The target is a DUF2284 domain-containing protein from Clostridia.

Target sequence: MFMTEQEMIDLALSEGVSAAVMVDTRDIVFDPMFRPFCAENLCGQYGVNYCCPPDCGTPEEMKQRILAHKRGLVLQTIWEIPDISDNAAIKPAKKGHNAIQLRLQKKFHEAGVPGFLVGASGCSLCVPCHLKSGEPCPHPEERYSCMSAYCIFVRKLAEHCGIDYDCGEGLLAFFGMYVFD

Starting minibinder sequence: GISNFTDEQLRDLFLKALEILRELRRLEANGKPDQKVGPEVDDDGKITIVDDPNSTVPTALSIVIKILRDIRQF

Predicted complex (target, then binder):
């Protein structure tokens, strides 16, 4: 089965994303300045997840994985989160966002559109990640990294897509992408 | 707001905010969470830690984390 880009957009919207926009991967802005932020380990995954720094790769290696493909379906979800420094409020919303992306990836694969997701947070297929115990990842084809691990400048990507980055008081947007050809 | 800053201003703000995050975390780790400090961002996007009678280290950390997350993504 073959799926057009418009059908991919329509499917994403049907899953409850607030925006779905196709981009050329060459228009994505990358900045390695986001790697020091990952090293502050606010999410707790630095150095213990195959899909997070440092094990996921350097900023340049991650950039080249995106640029090896031509297209990205940029996705936005919006959540009621009054305090974006409150990890207890953010965690369930990120889980909800990534669940949408995992369902979409499965459907795109089943429809003959190979590619990979870039999540709002790093891989959670195994909890904890097998890196923590020094064992190989059992899901090398399904695991995923977040937008930060790829050093994607999401504010600039949203601007390029015409997607509102700031969604107003008490709201927080999460972004992800499906990378394909 | 932050939306009025150039790309270079946002980059400089992000990198300096990271330095301040580390300083605030050090103050917290050294048992000084009651110190009256807060971040201040000027019209050019330059961030500093200033004396602030209405803010302590945990409040300042919250504000700096919000700035970093707003520039980076969700």
């Amino acid at each position: 089965m073959f799926m057009t880009e418009q059908e991919m957009i329509d499917l994403a919207l049907s899953e409850g994303v607030s925006a779905a926009v196709m981009v050329d991967t060459r228009d994505i802005v990358f900045d390695p300045m986001f790697r020091p932020f990952c090293a502050e380990n606010l999410c707790g995954q630095y150095g213990v997840n195959y899909c997070c720094p440092p094990d996921c790769g350097t900023p340049e290696e991650m950039k080249q994985r995106i640029l090896a493909h031509k297209r990205g379906l940029v996705l936005q979800t919006i959540w009621e989160i009054p305090d974006i420094s409150d990890n207890a409020a953010i965690k369930p919303a990120k889980k909800g966002h990534n669940a949408i992306q995992l369902r979409l990836q499965k459907k795109f694969h089943e429809a003959g559109v190979p590619g990979f997701l870039v999540g709002a947070s790093g891989c959670s297929l195994c909890v904890p990640c097998h890196l923590k115990s020094g064992e190989p990842c059992p899901h090398p084809e399904e695991r995923y990294s977040c937008m930060s691990a790829y050093c994607i400048f999401v504010r600039k990507l949203a601007e390029h897509c015409g997607i509102d980055y700031d969604c107003g008081e008490g709201l927080l947007a999460f972004f992800g992408m499906y990378v394909f050809d | 707001g932050i939306s009025n800053f150039t790309d270079e201003q946002l980059r400089d703000l992000f990198l300096k905010a990271l330095e301040i995050l580390r300083e605030l975390r050090r103050l917290e780790a050294n048992g000084k969470p009651d110190q009256k400090v807060g971040p201040e961002v000027d019209d050019d996007g330059k961030i500093t830690i200033v004396d602030d009678p209405n803010s302590t280290v945990p409040t300042a950390l919250s504000i700096v984390i919000k700035i970093l997350r707003d520039i980076r993504q969700f």

All structures, and all judgments of whether a mutation strengthens, weakens or preserves binding, are computed rather than measured.

The binder is first changed by L18I and R69W, with no net effect on predicted binding. In helix 1, I18 keeps the leucine's contacts with target P36 and F37 and also reaches E40. In helix 2, R69 lies against target F37 and I84 and hydrogen-bonds to N87 and the I84 backbone, whereas W69 only grazes the target. The contacts do not explain why these losses are tolerated. The starting design is retained.

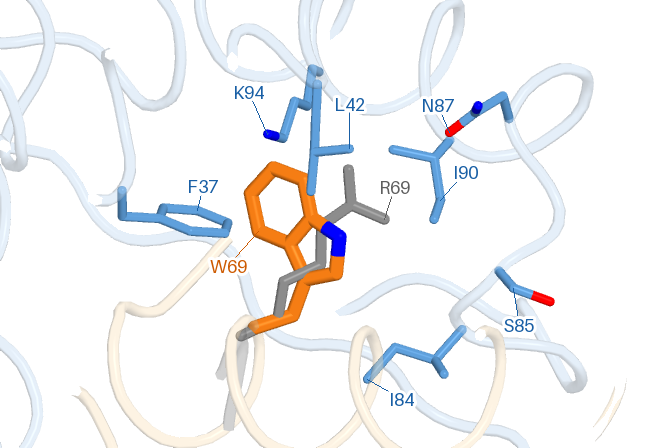
Binder mutation R69W near target F37, I84, N87 and K94, with the old side chain in gray, the new one in orange and target residues in blue. Each close-up shows one of several predicted models, with close polar atoms joined by dashes; the text follows the consensus of the predictions, so the two can differ.

With R11H and L21V included, the binder is expected to underperform the starting design. In helix 1, H11 still touches target M33, but a hydrogen bond replaces the salt bridge to D31. The shorter V21 scarcely reaches target E40, against which the leucine rests. Either loss could account for the decline, and neither mutation is kept.

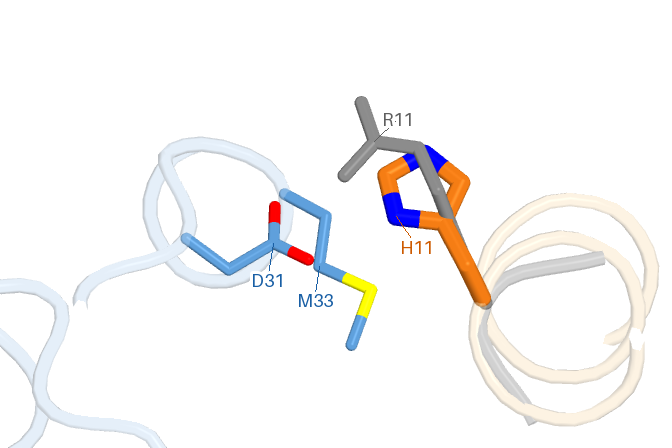
Binder mutation R11H beside target D31 and M33.

Relative to the starting design, I65V and L68P make the predicted interaction far weaker. Both lie in helix 2, where I65 contacts target L42 and S85 and L68 contacts target F37. The variant cannot be placed reliably on the target and is dropped. Proline lacks the backbone NH that a helix uses for hydrogen bonding, so distortion by L68P is a plausible cause, although I65V may contribute.

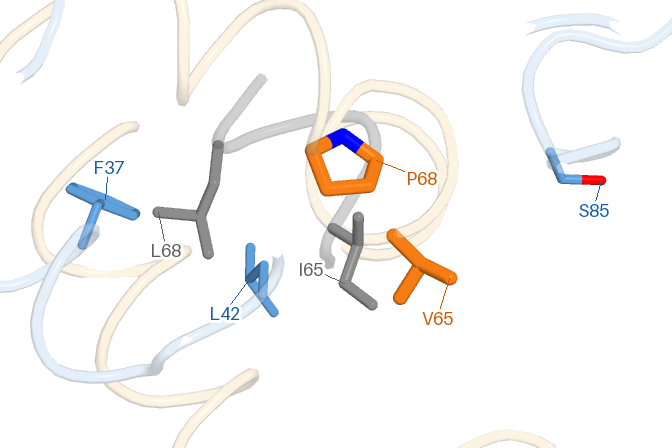
Binder mutations I65V and L68P with target F37, L42 and S85.

The next variant carries D34N, T59S and R72N, and a large enhancement of predicted binding follows. Binder positions 34 and 59 make no persistent target contact before or after. In the binder's C-terminal loop, R72 lies against target F34, F37 and S148 and hydrogen-bonds to S148. N72 instead sits against target F34 and F153, hydrogen-bonds to the backbone of I152 and V154, and bonds through its own backbone to Y165. A short amide is well suited to pairing with exposed backbone, which may explain the gain, though its effect is not isolated. All three mutations are carried forward.

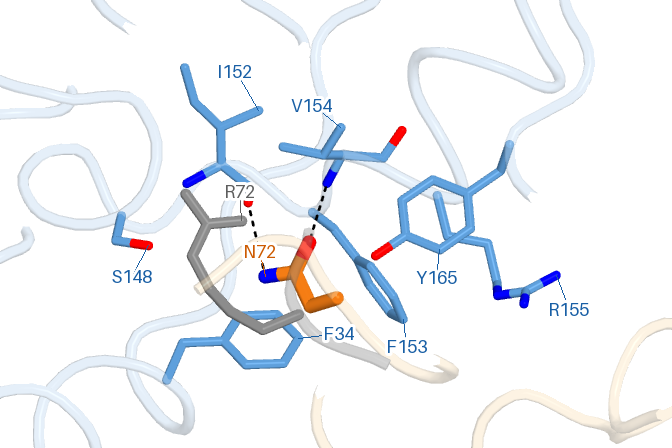
Binder mutation R72N among target F34, S148, I152, F153, V154 and Y165.

With L21W, R25E and N72R, the binder is predicted to fall far short of the best design so far. No dependable bound arrangement emerges, so only the old contacts offer clues. Binder L21 touches target F37 and E40, and binder R25 forms a salt bridge with that same glutamate, which E25 might repel. N72R also removes the amide that bonds to the target backbone. The variant is discarded.

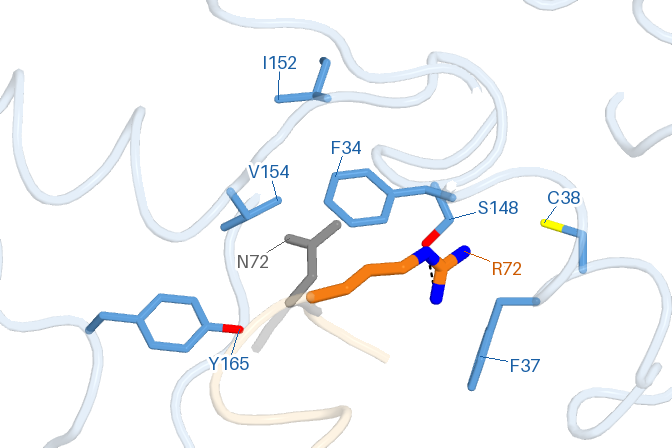
Binder mutation N72R with target F34, F37, S148, I152 and V154.

Relative to the best design so far, R69K and D70N make the modelled interaction neither stronger nor weaker. K69 preserves the arginine's hydrogen bonds to target I84, N87 and Y165, losing contact with I90 but also avoiding the like charge of K94. N70 keeps a backbone hydrogen bond to target R155 and adds one from its side chain. These conservative exchanges appear to balance out, and they are not adopted.

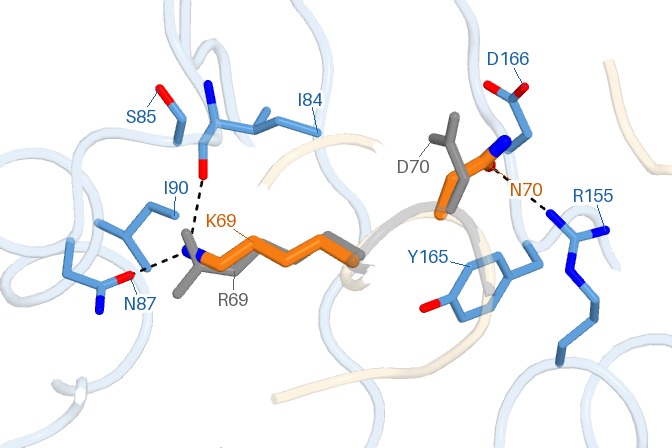
Binder mutations R69K and D70N near target I84, N87, I90, R155 and Y165.

Changing the binder by S3I, K66I and Q73M brings a large predicted impairment. Beforehand, S3 only brushes target R155 and K66 rests on target I84. Q73 is more deeply engaged, lying against target V154, F174 and F175 and hydrogen-bonding to the F175 backbone. Methionine cannot reproduce that amide bond, which may matter, but the variant yields no reliable complex in which to check this. It is set aside.

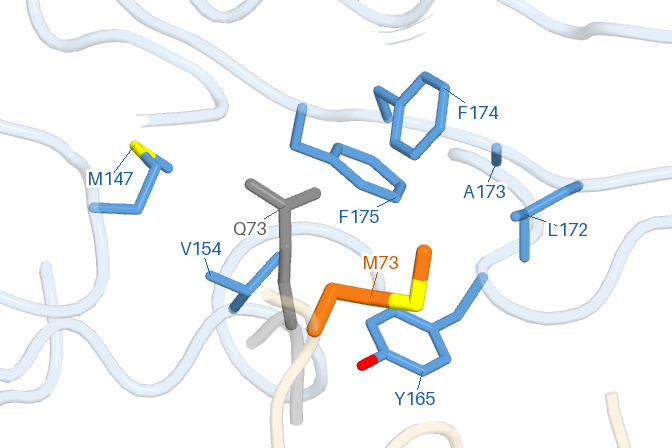
Binder mutation Q73M among target V154, Y165, F174 and F175.

When K66N and I71Y are included, the binder is expected to trail the best design so far by a wide margin. In helix 2, N66 maintains the lysine's contact with target I84. I71 sits against target F153, whereas Y71 only skims F153, R155 and Y165. The larger ring may fit poorly, although this modest contact change does not fully explain so large a decline. Neither mutation is kept.

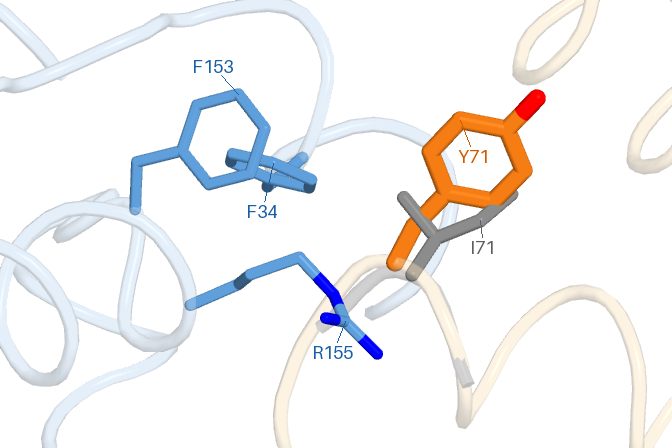
Binder mutation I71Y beside target F34, F153 and R155.

Compared with the best design so far, F14M, L21F and R69P make the computed interaction much weaker. The variant has no well-defined position on the target and is dropped. F14M removes an aromatic ring from the hydrophobic patch of target M33, F34 and F37, and L21F adds bulk near target E40. R69P removes the side chain that bonds to target I84 and N87 and may distort helix 2. Their separate effects are unknown.

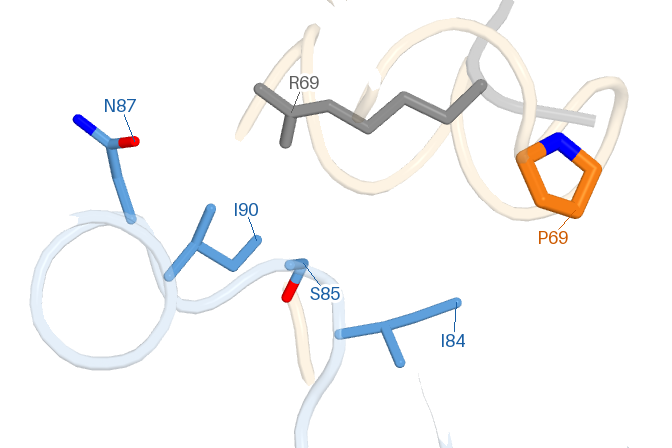
Binder mutation R69P with target I84, S85, N87 and I90.

The binder is next changed by G45A and I63E, and predicted binding is enhanced. Neither position 45, in strand 2, nor position 63, in helix 2, touches the target consistently before or after, and binder R25 loses its contact with target L42. The contacts therefore do not explain the gain, which might arise within the binder's own fold. Both mutations are carried forward.

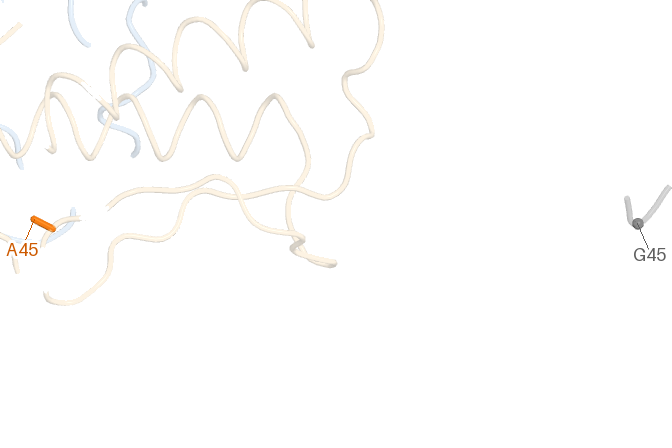
Binder mutation G45A, with the old binder laid onto the new pose and no target residue close enough to be drawn.

With P33A and D70K included, the binder is predicted to outbind the best design so far. Loop position 33 has no lasting target contact with either residue, and K70 retains the aspartate's backbone hydrogen bond to target R155. In the starting design, D70 lies near target D166, so a positive charge may suit this spot better. No new salt bridge appears, however, and P33A could also contribute. Both mutations are kept, although binder I2 and I71 lose their close contacts with target R155 and F153, respectively.

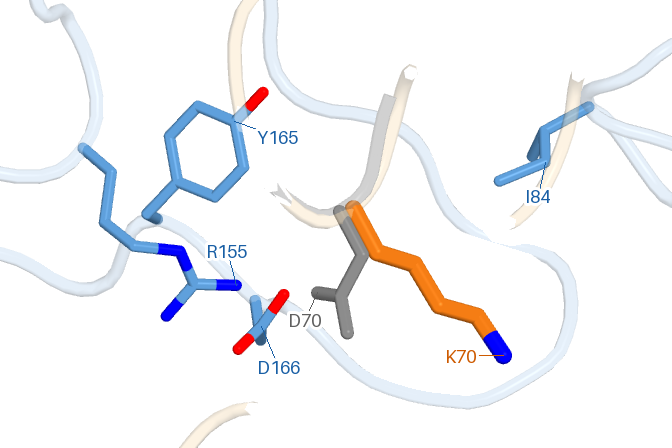
Binder mutation D70K near target I84, R155, Y165 and D166.

Relative to the best design so far, F14W, L15Y and N72F make the predicted interaction weaker. W14 covers the same target patch as the phenylalanine and adds a hydrogen bond to the M33 backbone, while Y15 keeps the leucine's contact with target M33. F72 still touches target F34 but cannot bond to the backbone of I152 and V154. That loss is a plausible cost, as is the added bulk in helix 1. The variant is not retained.

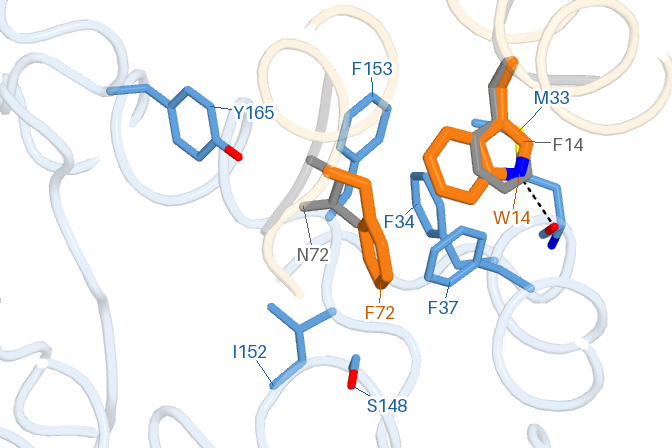
Binder mutations N72F and F14W with target M33, F34, F37, S148 and I152.

Pairing F14W with K70E leads to an impairment of modelled binding. W14 again gains a hydrogen bond to the backbone of target M33, and E70 keeps the main-chain bond to target R155, but binder K66 loses its salt bridge with target D83. A negative charge near target D166 may be unfavorable, consistent with the earlier gain involving D70K. Tryptophan may also be responsible, since both variants containing it decline. Neither mutation is adopted.

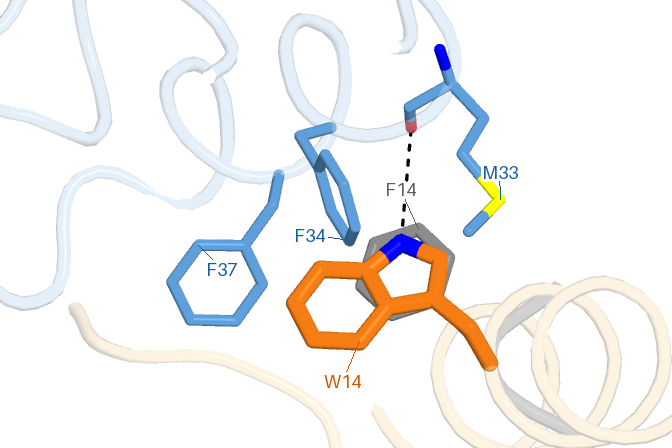
Binder mutation F14W against target M33, F34 and F37.

Carrying L10Q, R69Q and N72V, the binder is expected to perform far below the best design so far. L10, in helix 1, rests against target F153, which the polar Q10 only grazes. Q69 keeps the hydrogen bonds to target I84 and Y165 but no longer reaches N87 or I90. V72, like F72, forfeits the bonds to the backbone of target I152 and V154. These losses probably compound one another, and the variant is discarded.

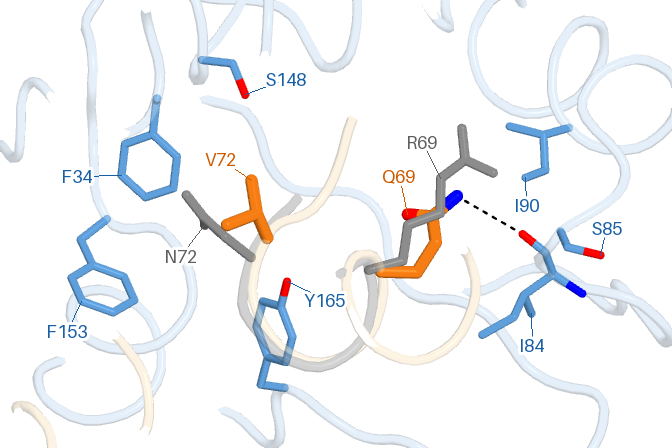
Binder mutations R69Q and N72V with target F34, I84, I90, F153 and Y165.

Against the best design so far, R25I, I65L and F74H make the computed interaction far weaker. Isoleucine cannot replace the salt bridge and hydrogen bond from R25 to target E40. I65L reshapes a side chain that meets target L42 and S85, and F74H puts a more polar ring where the terminal phenylalanine touches target F34 and F37. Any of these could matter, as the variant's binding geometry is too uncertain to interpret. None is kept.

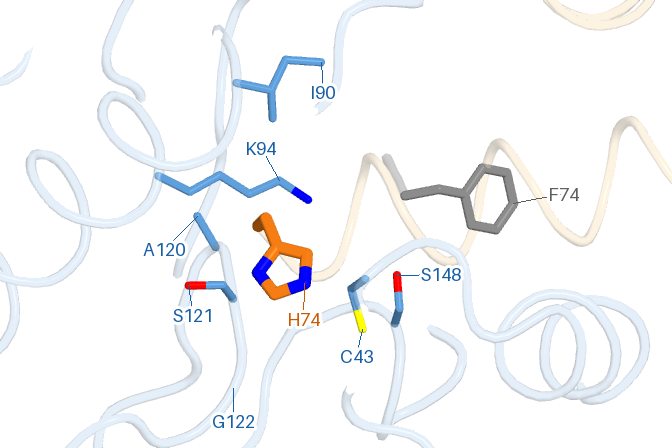
Binder mutation F74H near target I90, K94, A120 and S148, with the variant laid onto the earlier design's pose.

The binder is changed by D7N and F14N, and what follows is a severe loss of predicted binding. In helix 1, D7N removes the charge that pairs with target K156, while F14N offers a small polar group to the hydrophobic target residues M33, F34 and F37. Both changes plausibly loosen this helix's hold, though no trustworthy complex is obtained. The variant is dropped.

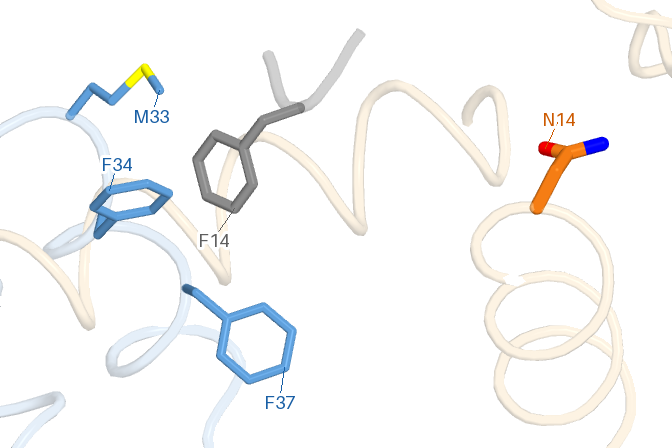
Binder mutation F14N near target M33, F34 and F37, with the variant laid onto the earlier design's pose.

With V37I and I71V included, the binder is predicted to track the best design so far closely. Binder position 37, in strand 1, makes no sustained target contact with either residue. Both I71 and V71 only brush target F34, F153, R155 and Y165, so losing a methyl group there probably changes little. The mutations are not carried forward.

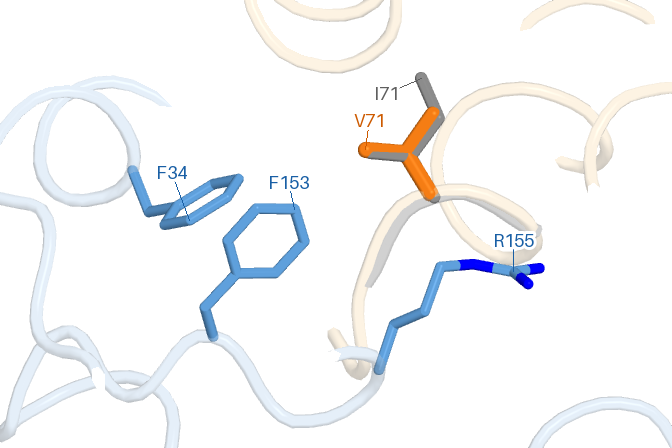
Binder mutation I71V beside target F34, F153 and R155.

The best design overall combines P33A, D34N, G45A, T59S, I63E, D70K and R72N. It is predicted to bind far better than the starting design, and its interface is modelled with confidence.

Final sequence: GISNFTDEQLRDLFLKALEILRELRRLEANGKANQKVGPEVDDDAKITIVDDPNSTVPSALSEVIKILRKINQF

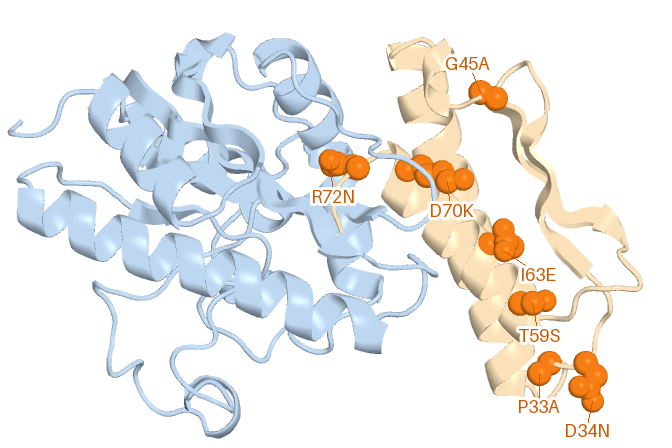
The whole final complex, with the target in pale blue, the binder in pale orange and side chains that differ from the start as orange spheres.

Against this target, the predictions favor a hydrophobic center flanked by complementary charges. Binder F14, L15, L18, L68 and F74 cover the target patch of M33, F34, P36 and F37, while binder L10 and I65 meet target F153 and L42, respectively. Around them, acidic D7 pairs with target K156, and basic R11, R25 and K66 pair with target D31, E40 and D83.

Near the binder's C-terminus, the predictions favor amide side chains that reach the target backbone: N72 for target I152 and V154, and Q73 for target F175. Binder R69 bonds to target I84 and N87, although variants with lysine or tryptophan there hold level. Lysine appears preferable to an acidic residue at position 70, and changes away from the interface can also help.

The predictions disfavor proline in helix 2, as well as variants that replace F14, put arginine or a hydrophobic residue at position 72, put tyrosine at position 71, or give up the charges at positions 7, 11, 25 or 66. Because every variant combines mutations, each of these single-position preferences remains an inference.